Biochemist: The target is the sulfurtransferase complex subunit TusD, from an uncultured Pseudoteredinibacter species.

Target sequence: MNYLINVTAPPSSQTSLSALRFCQALLKKGHNISRVFFYGDGVYNANSLLSPPTDENNMEQLWRDFGGNEQVELVVCIAAAVRRGLLNEEEAKRYNKPASNIQAPFIVSGLGQMIEGAVLADRSLTFS

Starting minibinder: GVKFNRKGGSVYELPDDFPIDPNVKNDKELEKQLKKLIKIIKKQLKNVPDDFEREAFIEVQQQNFLDFAKAKGFPKFTPKKIKELFDQ

This is the structural model for those sequences.
């Protein structure tokens, strides 16, 4: 079964970690995850500047490793990211900002890709 | 947490927080609180018809319990013990 996973929970919420663990459990059981969408406060999970204490999880690092290890696309809502001060290199240039804080494998996209992903998936779950 | 599938899939809510009292003092009190939480989880899972989604959610909750027990110094709450509590 092919899943679309939406995350609106920020990295400070246990729900982000629970979403990651749910994704890992689904893959272990033989299901597929086409994309993980981050929107609302969930876009903060893509912040490459997150620097929690060493005894706490770095959710950006965990999501990054998950996407790379499992070959799952990590998609950040561009409107939610920009208004929260989260920019990839391309958007940083567009807004004339001196730096960017979203990096590969996170990609940015608009609502159109979210709708397209929802249409193609068998199941869609939201963690918030 | 929140749910949904636009193509007629299952709808269920995931817990937002881990409701174990962080000031739990001993193994007996922790086990009592875990049993209460497990009952709540199982009640919520009645609304989730997909077996794989139920199993995945249970695995997430078992790992969350294990992390709590390790962080708070409750070594008797091993993966096996936590699974046994869910199977009751």
């Amino acid at each position: 079964m092919n899943y679309l996973i939406n995350v609106t929970a920020p990295p400070s919420s246990q729900t982000s970690l629970s979403a990651l663990r749910f994704c890992q459990a689904l893959l272990k059981k033989g299901h597929n995850i086409s994309r993980v969408f981050f929107y609302g406060d969930g876009v903060y999970n893509a912040n490459s500047l997150l620097s929690p204490p060493t005894d706490e999880n770095n959710m950006e690092q965990l999501w990054r490793d998950f996407g790379g290890n499992e070959q799952v696309e990590l998609v950040v809502c561009i409107a939610a990211a920009v208004r929260r001060g989260l920019l990839n290199e391309e958007e940083a240039k567009r807004y004339n900002k001196p730096a960017s804080n979203i990096q590969a494998p996170f990609i940015v996209s608009g609502l159109g890709q979210m709708i397209e992903g929802a249409v193609l998936a068998d199941r869609s779950l939201t963690f918030s | 947490g929140v749910k949904f599938n636009r193509k007629g899939g299952s709808v269920y809510e995931l817990p937002d927080d881990f409701p174990i009292d962080p000031n739990v003092k001993n193994d007996k009190e922790l086990e009592k609180q875990l049993k209460k939480l497990i009952k709540i989880i199982k009640k919520q899972l009645k609304n989730v018809p997909d077996d794989f989604e139920r199993e995945a959610f249970i695995e997430v909750q078992q790992q969350n319990f294990l992390d709590f027990a390790k962080a708070k110094g409750f070594p008797k709450f091993t993966p096996k013990k936590i699974k046994e509590l869910f199977d009751q």

Structural biologist: Every structure and binding effect here is a computed prediction, and none is a measurement.

Biochemist: What does V60H do to the binder?

Structural biologist: Predicted binding is weaker. V60, in the binder's second helix, nestles against target S18, R21 and F22. The mutant cannot be placed with confidence, but a larger, polar ring may fit poorly where valine sits.

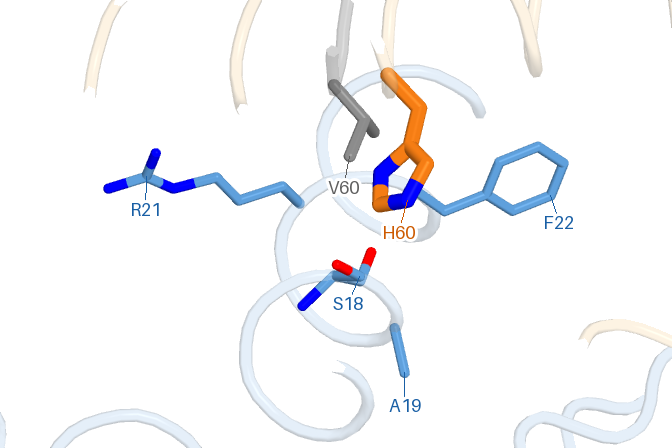
V60H near target S18, R21 and F22, with the old side chain gray, the new one orange and target residues blue. Only one of the repeated predictions is pictured each time, with dashes for its possible hydrogen bonds; the text counts only contacts that most of the models share.

Biochemist: And K3R+E53M?

Structural biologist: That is a predicted loss, with no reliable pose. Binder K3, in the first strand, only grazes target T126. Helical E53 hydrogen-bonds to target Y3, lies against F22 and forms a salt bridge with R123. Methionine cannot replace those polar interactions, though either change could be responsible.

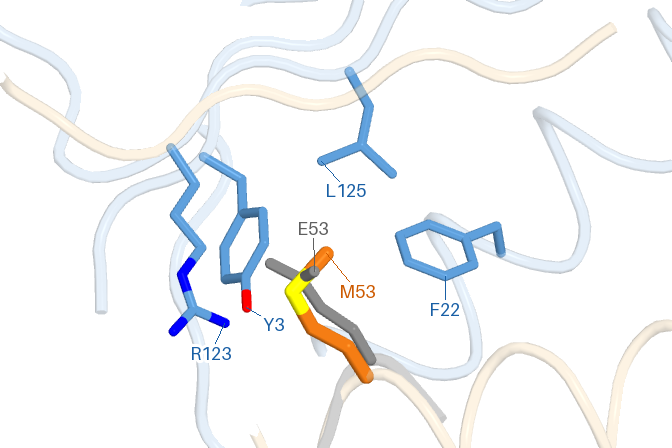
E53M beside target Y3, F22 and R123.

Biochemist: How does S10D fare?

Structural biologist: It is predicted to be neutral. Neither side chain at this position in the second strand keeps contact with the target. Binder N64 gains a hydrogen bond to target Q14, but the starting design remains the current lead.

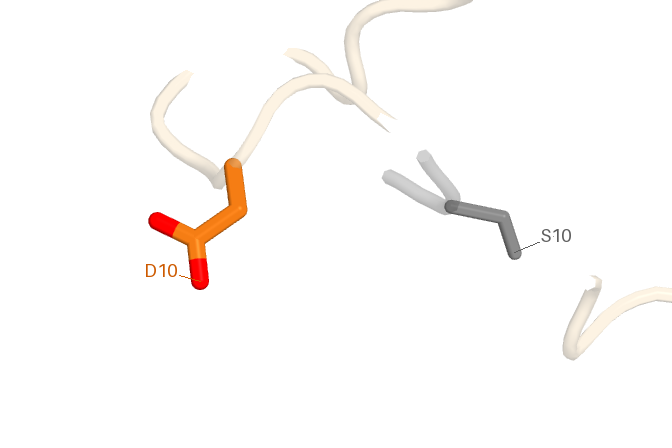
S10D, with the old binder overlaid on the new pose and no target residue near enough to draw.

Biochemist: What about F52L?

Structural biologist: The change is predicted to be deleterious. F52, in the second helix, rests against target H31. Perhaps a flat ring suits that spot better than branched leucine, but the mutant's pose is too uncertain to tell.

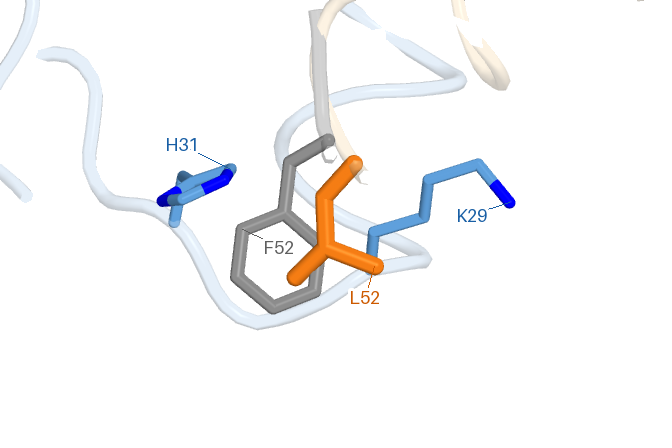
F52L near target K29 and H31.

Biochemist: What happens with F18R+F57L?

Structural biologist: Predicted binding is about the same, so neither is kept. Binder loop position 18 makes no lasting target contact either way. In the helix, L57 meets target F22 and F127, whereas F57 only brushes F22. Other contacts shift, and the loss of binder E55's salt bridge to target K29 may offset the gains.

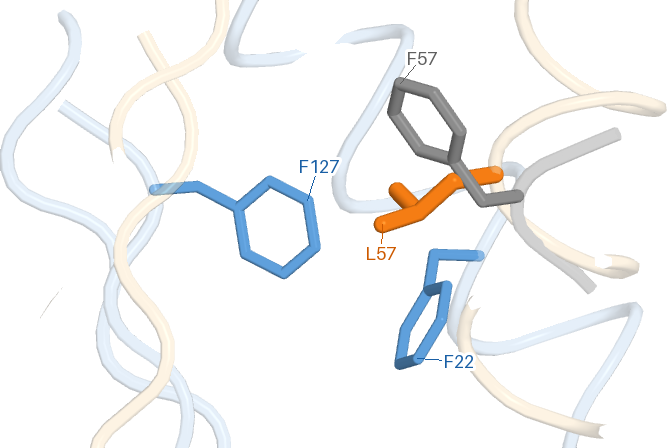
F57L beside target F22 and F127.

Biochemist: And N5E+R6Y?

Structural biologist: This gives a large predicted gain and becomes the current lead. Both sit in the first strand. E5 keeps the backbone hydrogen bonding to target S124 and adds packing there. R6 has no steady partner, whereas Y6 lies against target R123. Replacing a positive charge near that arginine with an aromatic ring plausibly helps, although the changes are not tested separately.

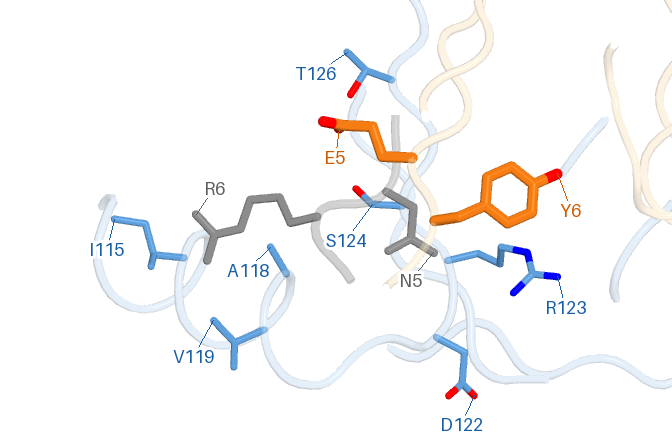
N5E+R6Y with target residues including D122, R123, S124 and T126.

Biochemist: What does D17N+F52H do on that background?

Structural biologist: Predicted binding is much stronger, making this the current lead. In the binder's loop, N17 settles against target Q14, which D17 hardly reaches. H52 retains a ring against target H31 but gives up F52's contact with K29. Binder D16 also gains a backbone hydrogen bond to target S18. The credit belongs to the pair.

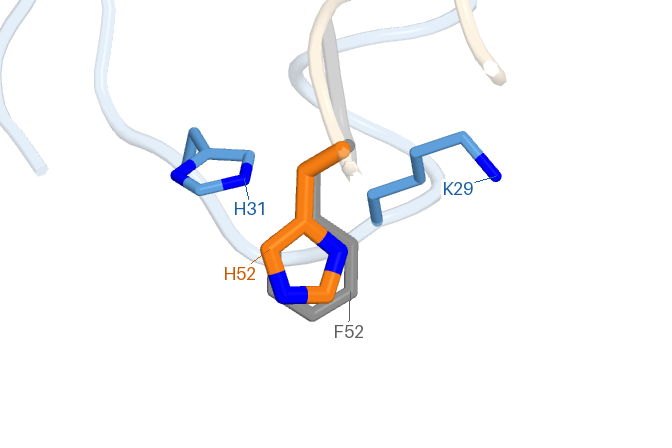
F52H near target K29 and H31.

Biochemist: How about K3H?

Structural biologist: It brings a predicted loss. In the current lead, binder K3 pairs its backbone with target T126 and also lays its side chain against it. Histidine keeps only the backbone bonding, suggesting that lysine's flexible chain fits better.

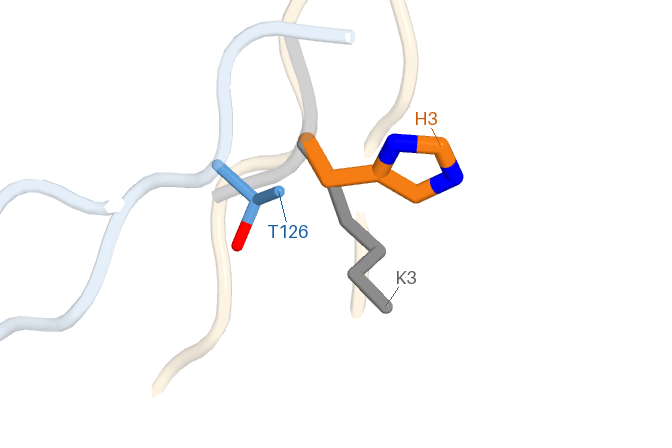
K3H beside target T126.

Biochemist: And D16A?

Structural biologist: It is predicted to be beneficial and joins the current lead. Binder D16 hydrogen-bonds to target T15 and S18, while alanine simply touches T15. Neighboring N17 now takes over those hydrogen bonds, so the loop may keep its polar partners without the cost of stripping water from a charged group.

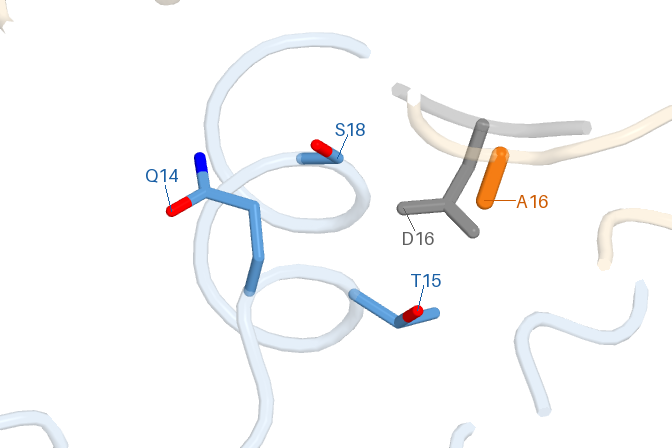
D16A near target Q14, T15 and S18.

Biochemist: What comes of F4I?

Structural biologist: The predicted effect is neutral, and F4 stays. From the first strand, it reaches target F22 and L125, while isoleucine reaches only L125. With some helix contacts gained and others lost, this smaller hydrophobic residue seems tolerable.

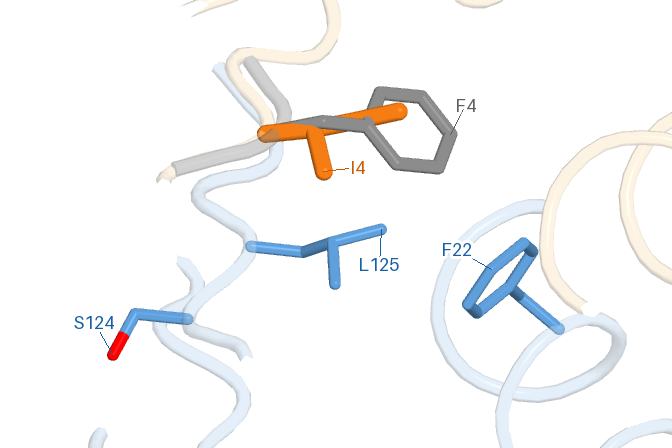
F4I beside target F22, S124 and L125.

Biochemist: And A16G+E59P?

Structural biologist: Predicted binding is far weaker, and no trustworthy pose emerges. Glycine removes the methyl group that touches target T15. Proline removes the acid that pairs with target K29 and probably distorts the binder's second helix. Their shares cannot be separated.

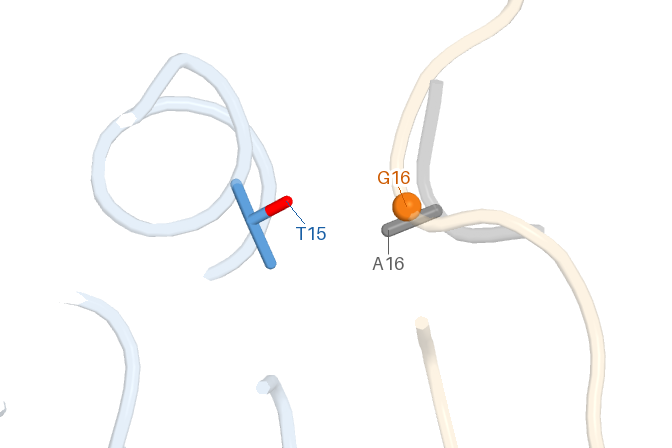
A16G next to target T15.

Biochemist: What about F4V+E5Y?

Structural biologist: The mutant is predicted to be deleterious. Binder V4 holds target L125 but loses F22, and Y5 keeps its backbone bonding to target S124 without the packing. Since F4I also loses F22 at no evident cost, valine's still smaller size or the tyrosine may be the problem.

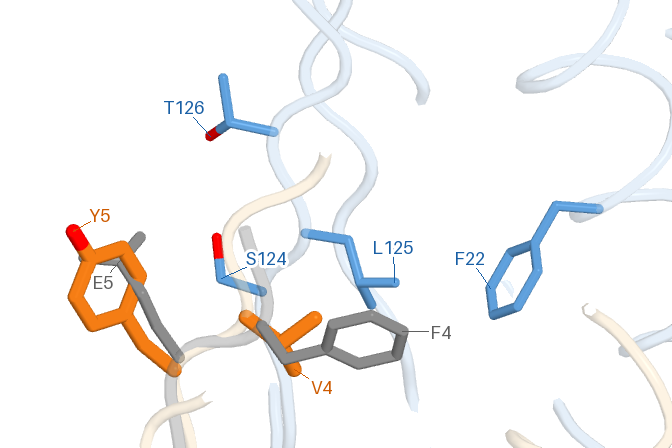
F4V+E5Y along target F22, S124, L125 and T126.

Biochemist: How does Y6D+E55P fare?

Structural biologist: There is a large predicted loss. Binder D6 still touches target R123, but without tyrosine's broad ring. P55 touches target K29 but cannot keep E55's salt bridge, and nearby H52 loses its hydrogen bond to target H31. Proline may disturb the helix, though the aspartate could contribute too.

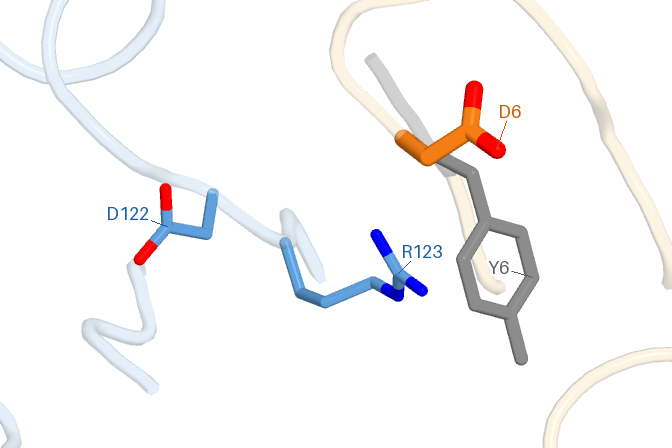
Y6D beside target D122 and R123.

Biochemist: And D50E?

Structural biologist: Predicted binding is stronger, and this becomes the current lead. In the loop before the second helix, glutamate preserves the salt bridge to target R123 and also reaches M1, so its extra length probably helps. Binder H52 shifts toward target M1 at the expense of other contacts, while binder K7 gains hydrogen bonds to the target backbone at V119 and A121.

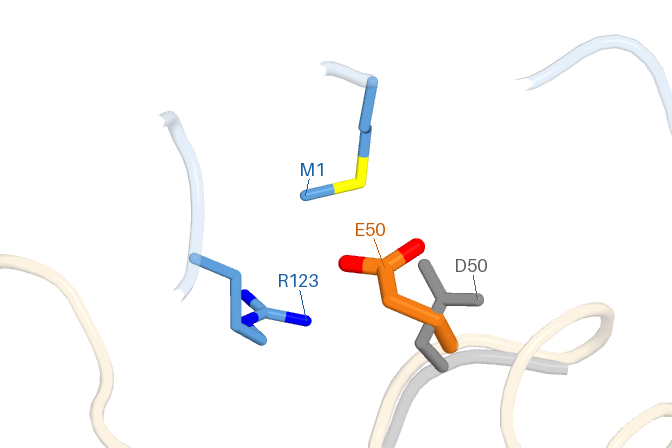
D50E with target M1 and R123.

Biochemist: What does G1M+A16Y do?

Structural biologist: It is predicted to be strongly deleterious. Binder position 1 keeps its backbone pairing with target S128. Y16 contacts target S18 and F127 instead of T15, while binder N17 loses target Q14 and binder K7 loses its hydrogen bonds to the target backbone. The bulky ring may displace the loop, but methionine's role is not isolated.

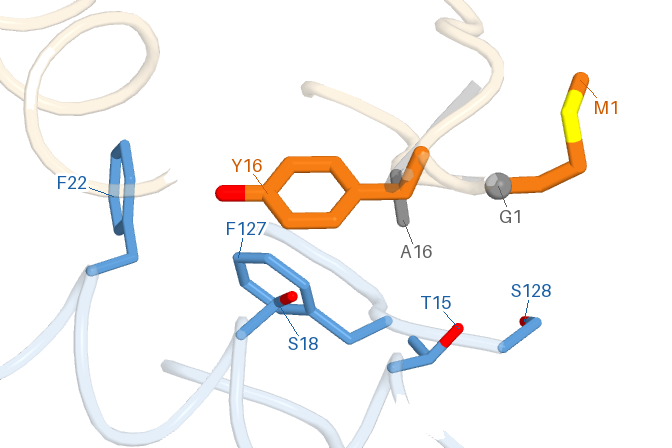
G1M+A16Y with target T15, S18, F22, F127 and S128.

Biochemist: And F57N+D67V?

Structural biologist: Predicted binding is much weaker. Both lie in the second helix. V67 scarcely reaches target R21, with which D67 forms a salt bridge. Position 57 only skims target F22 either way, though a polar residue there might unsettle the binder's own packing. Either could explain the result.

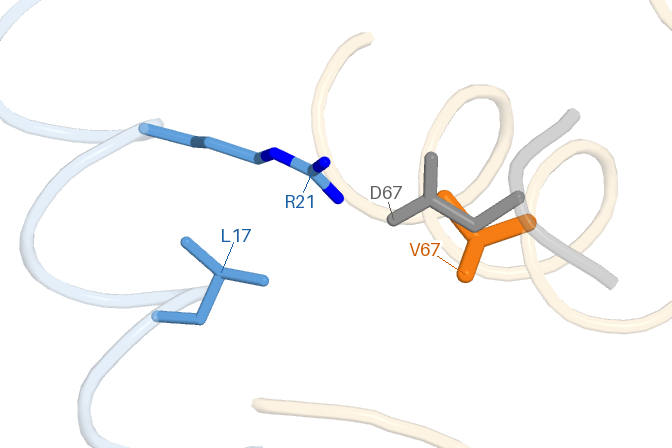
D67V near target L17 and R21.

Biochemist: What about E53R?

Structural biologist: The predicted loss is large. Binder R53 still hydrogen-bonds to target Y3 and lies against Y3 and R123. However, the salt bridge to R123 gives way to neighboring positive charges, which probably repel.

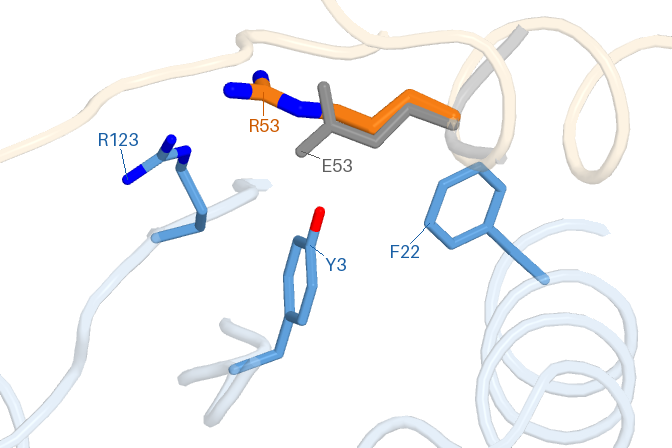
E53R beside target Y3, F22 and R123.

Biochemist: And E53I?

Structural biologist: Here too, predicted binding is far weaker. Isoleucine fits against target Y3 and F22, but forfeits the hydrogen bond to Y3 and the salt bridge. Since an uncharged residue also does badly, the acid itself seems to matter, beyond merely avoiding repulsion.

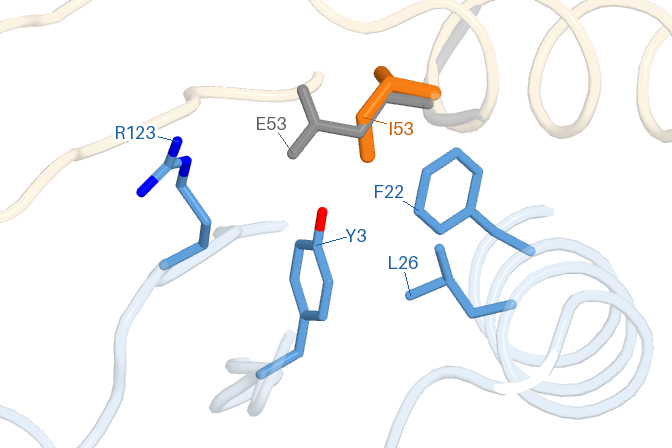
E53I among target Y3, F22, L26 and R123.

Biochemist: What happens with E5W+E55Y?

Structural biologist: They produce a predicted loss. Binder W5 keeps its hold on target S124, adds packing on L125 and hydrogen-bonds to T126. Y55 leans on target K29 in place of a salt bridge, and binder E59 loses its bridge to K29 too. The lost charge pairing may outweigh the added contacts, though tryptophan could itself be unfavorable.

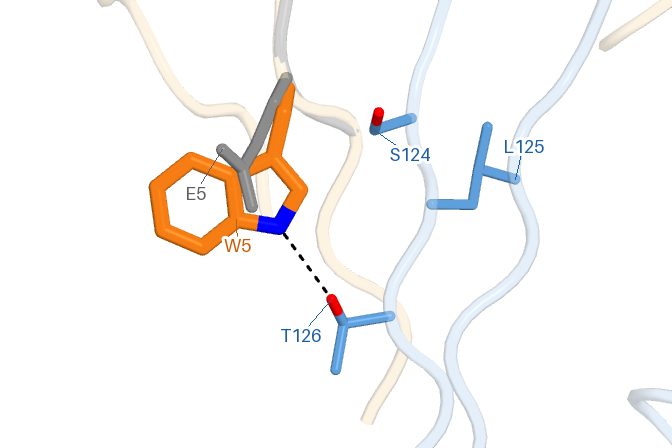
E5W along target S124, L125 and T126.

Biochemist: Which design is best overall?

Structural biologist: The one carrying N5E+R6Y+D16A+D17N+D50E+F52H. Its predicted binding is far stronger than the starting design's, and its modelled interface is confident.

Final sequence: GVKFEYKGGSVYELPANFPIDPNVKNDKELEKQLKKLIKIIKKQLKNVPEDHEREAFIEVQQQNFLDFAKAKGFPKFTPKKIKELFDQ

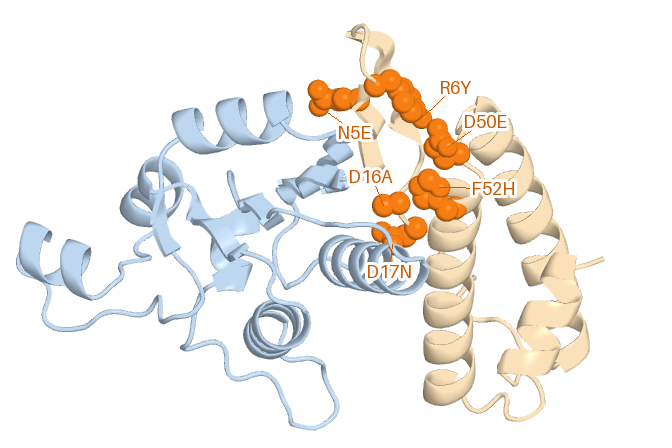
The final complex, with the target pale blue, the binder pale orange and side chains that differ from the start as orange spheres.

Biochemist: So what does this target want from a binder?

Structural biologist: The predictions favor a first strand that pairs through its backbone with target S124, T126 and S128. Along it, they favor lysine at binder position 3, a sizeable hydrophobic residue at 4 against target L125, and E5 together with Y6, whose ring lies on target R123.

They also favor acids facing the target's positive charges: binder E50 and E53 at R123, E55 and E59 at K29, and D67 at R21. The evidence is clearest for E53, since the changes at 55, 59 and 67 come only in pairs. Among these acids, compact V60 sits against target F22, and a ring at binder position 52 meets target H31. In the loop, small A16 beside a hydrogen-bonding N17 suits target Q14, T15 and S18.

The predictions argue against replacing E53 with a basic or hydrophobic residue, and against histidine at binder position 3 or 60 or leucine at 52. Less certainly, they disfavor proline in the second helix and large aromatics at 5 or 16, even where those rings make new contacts.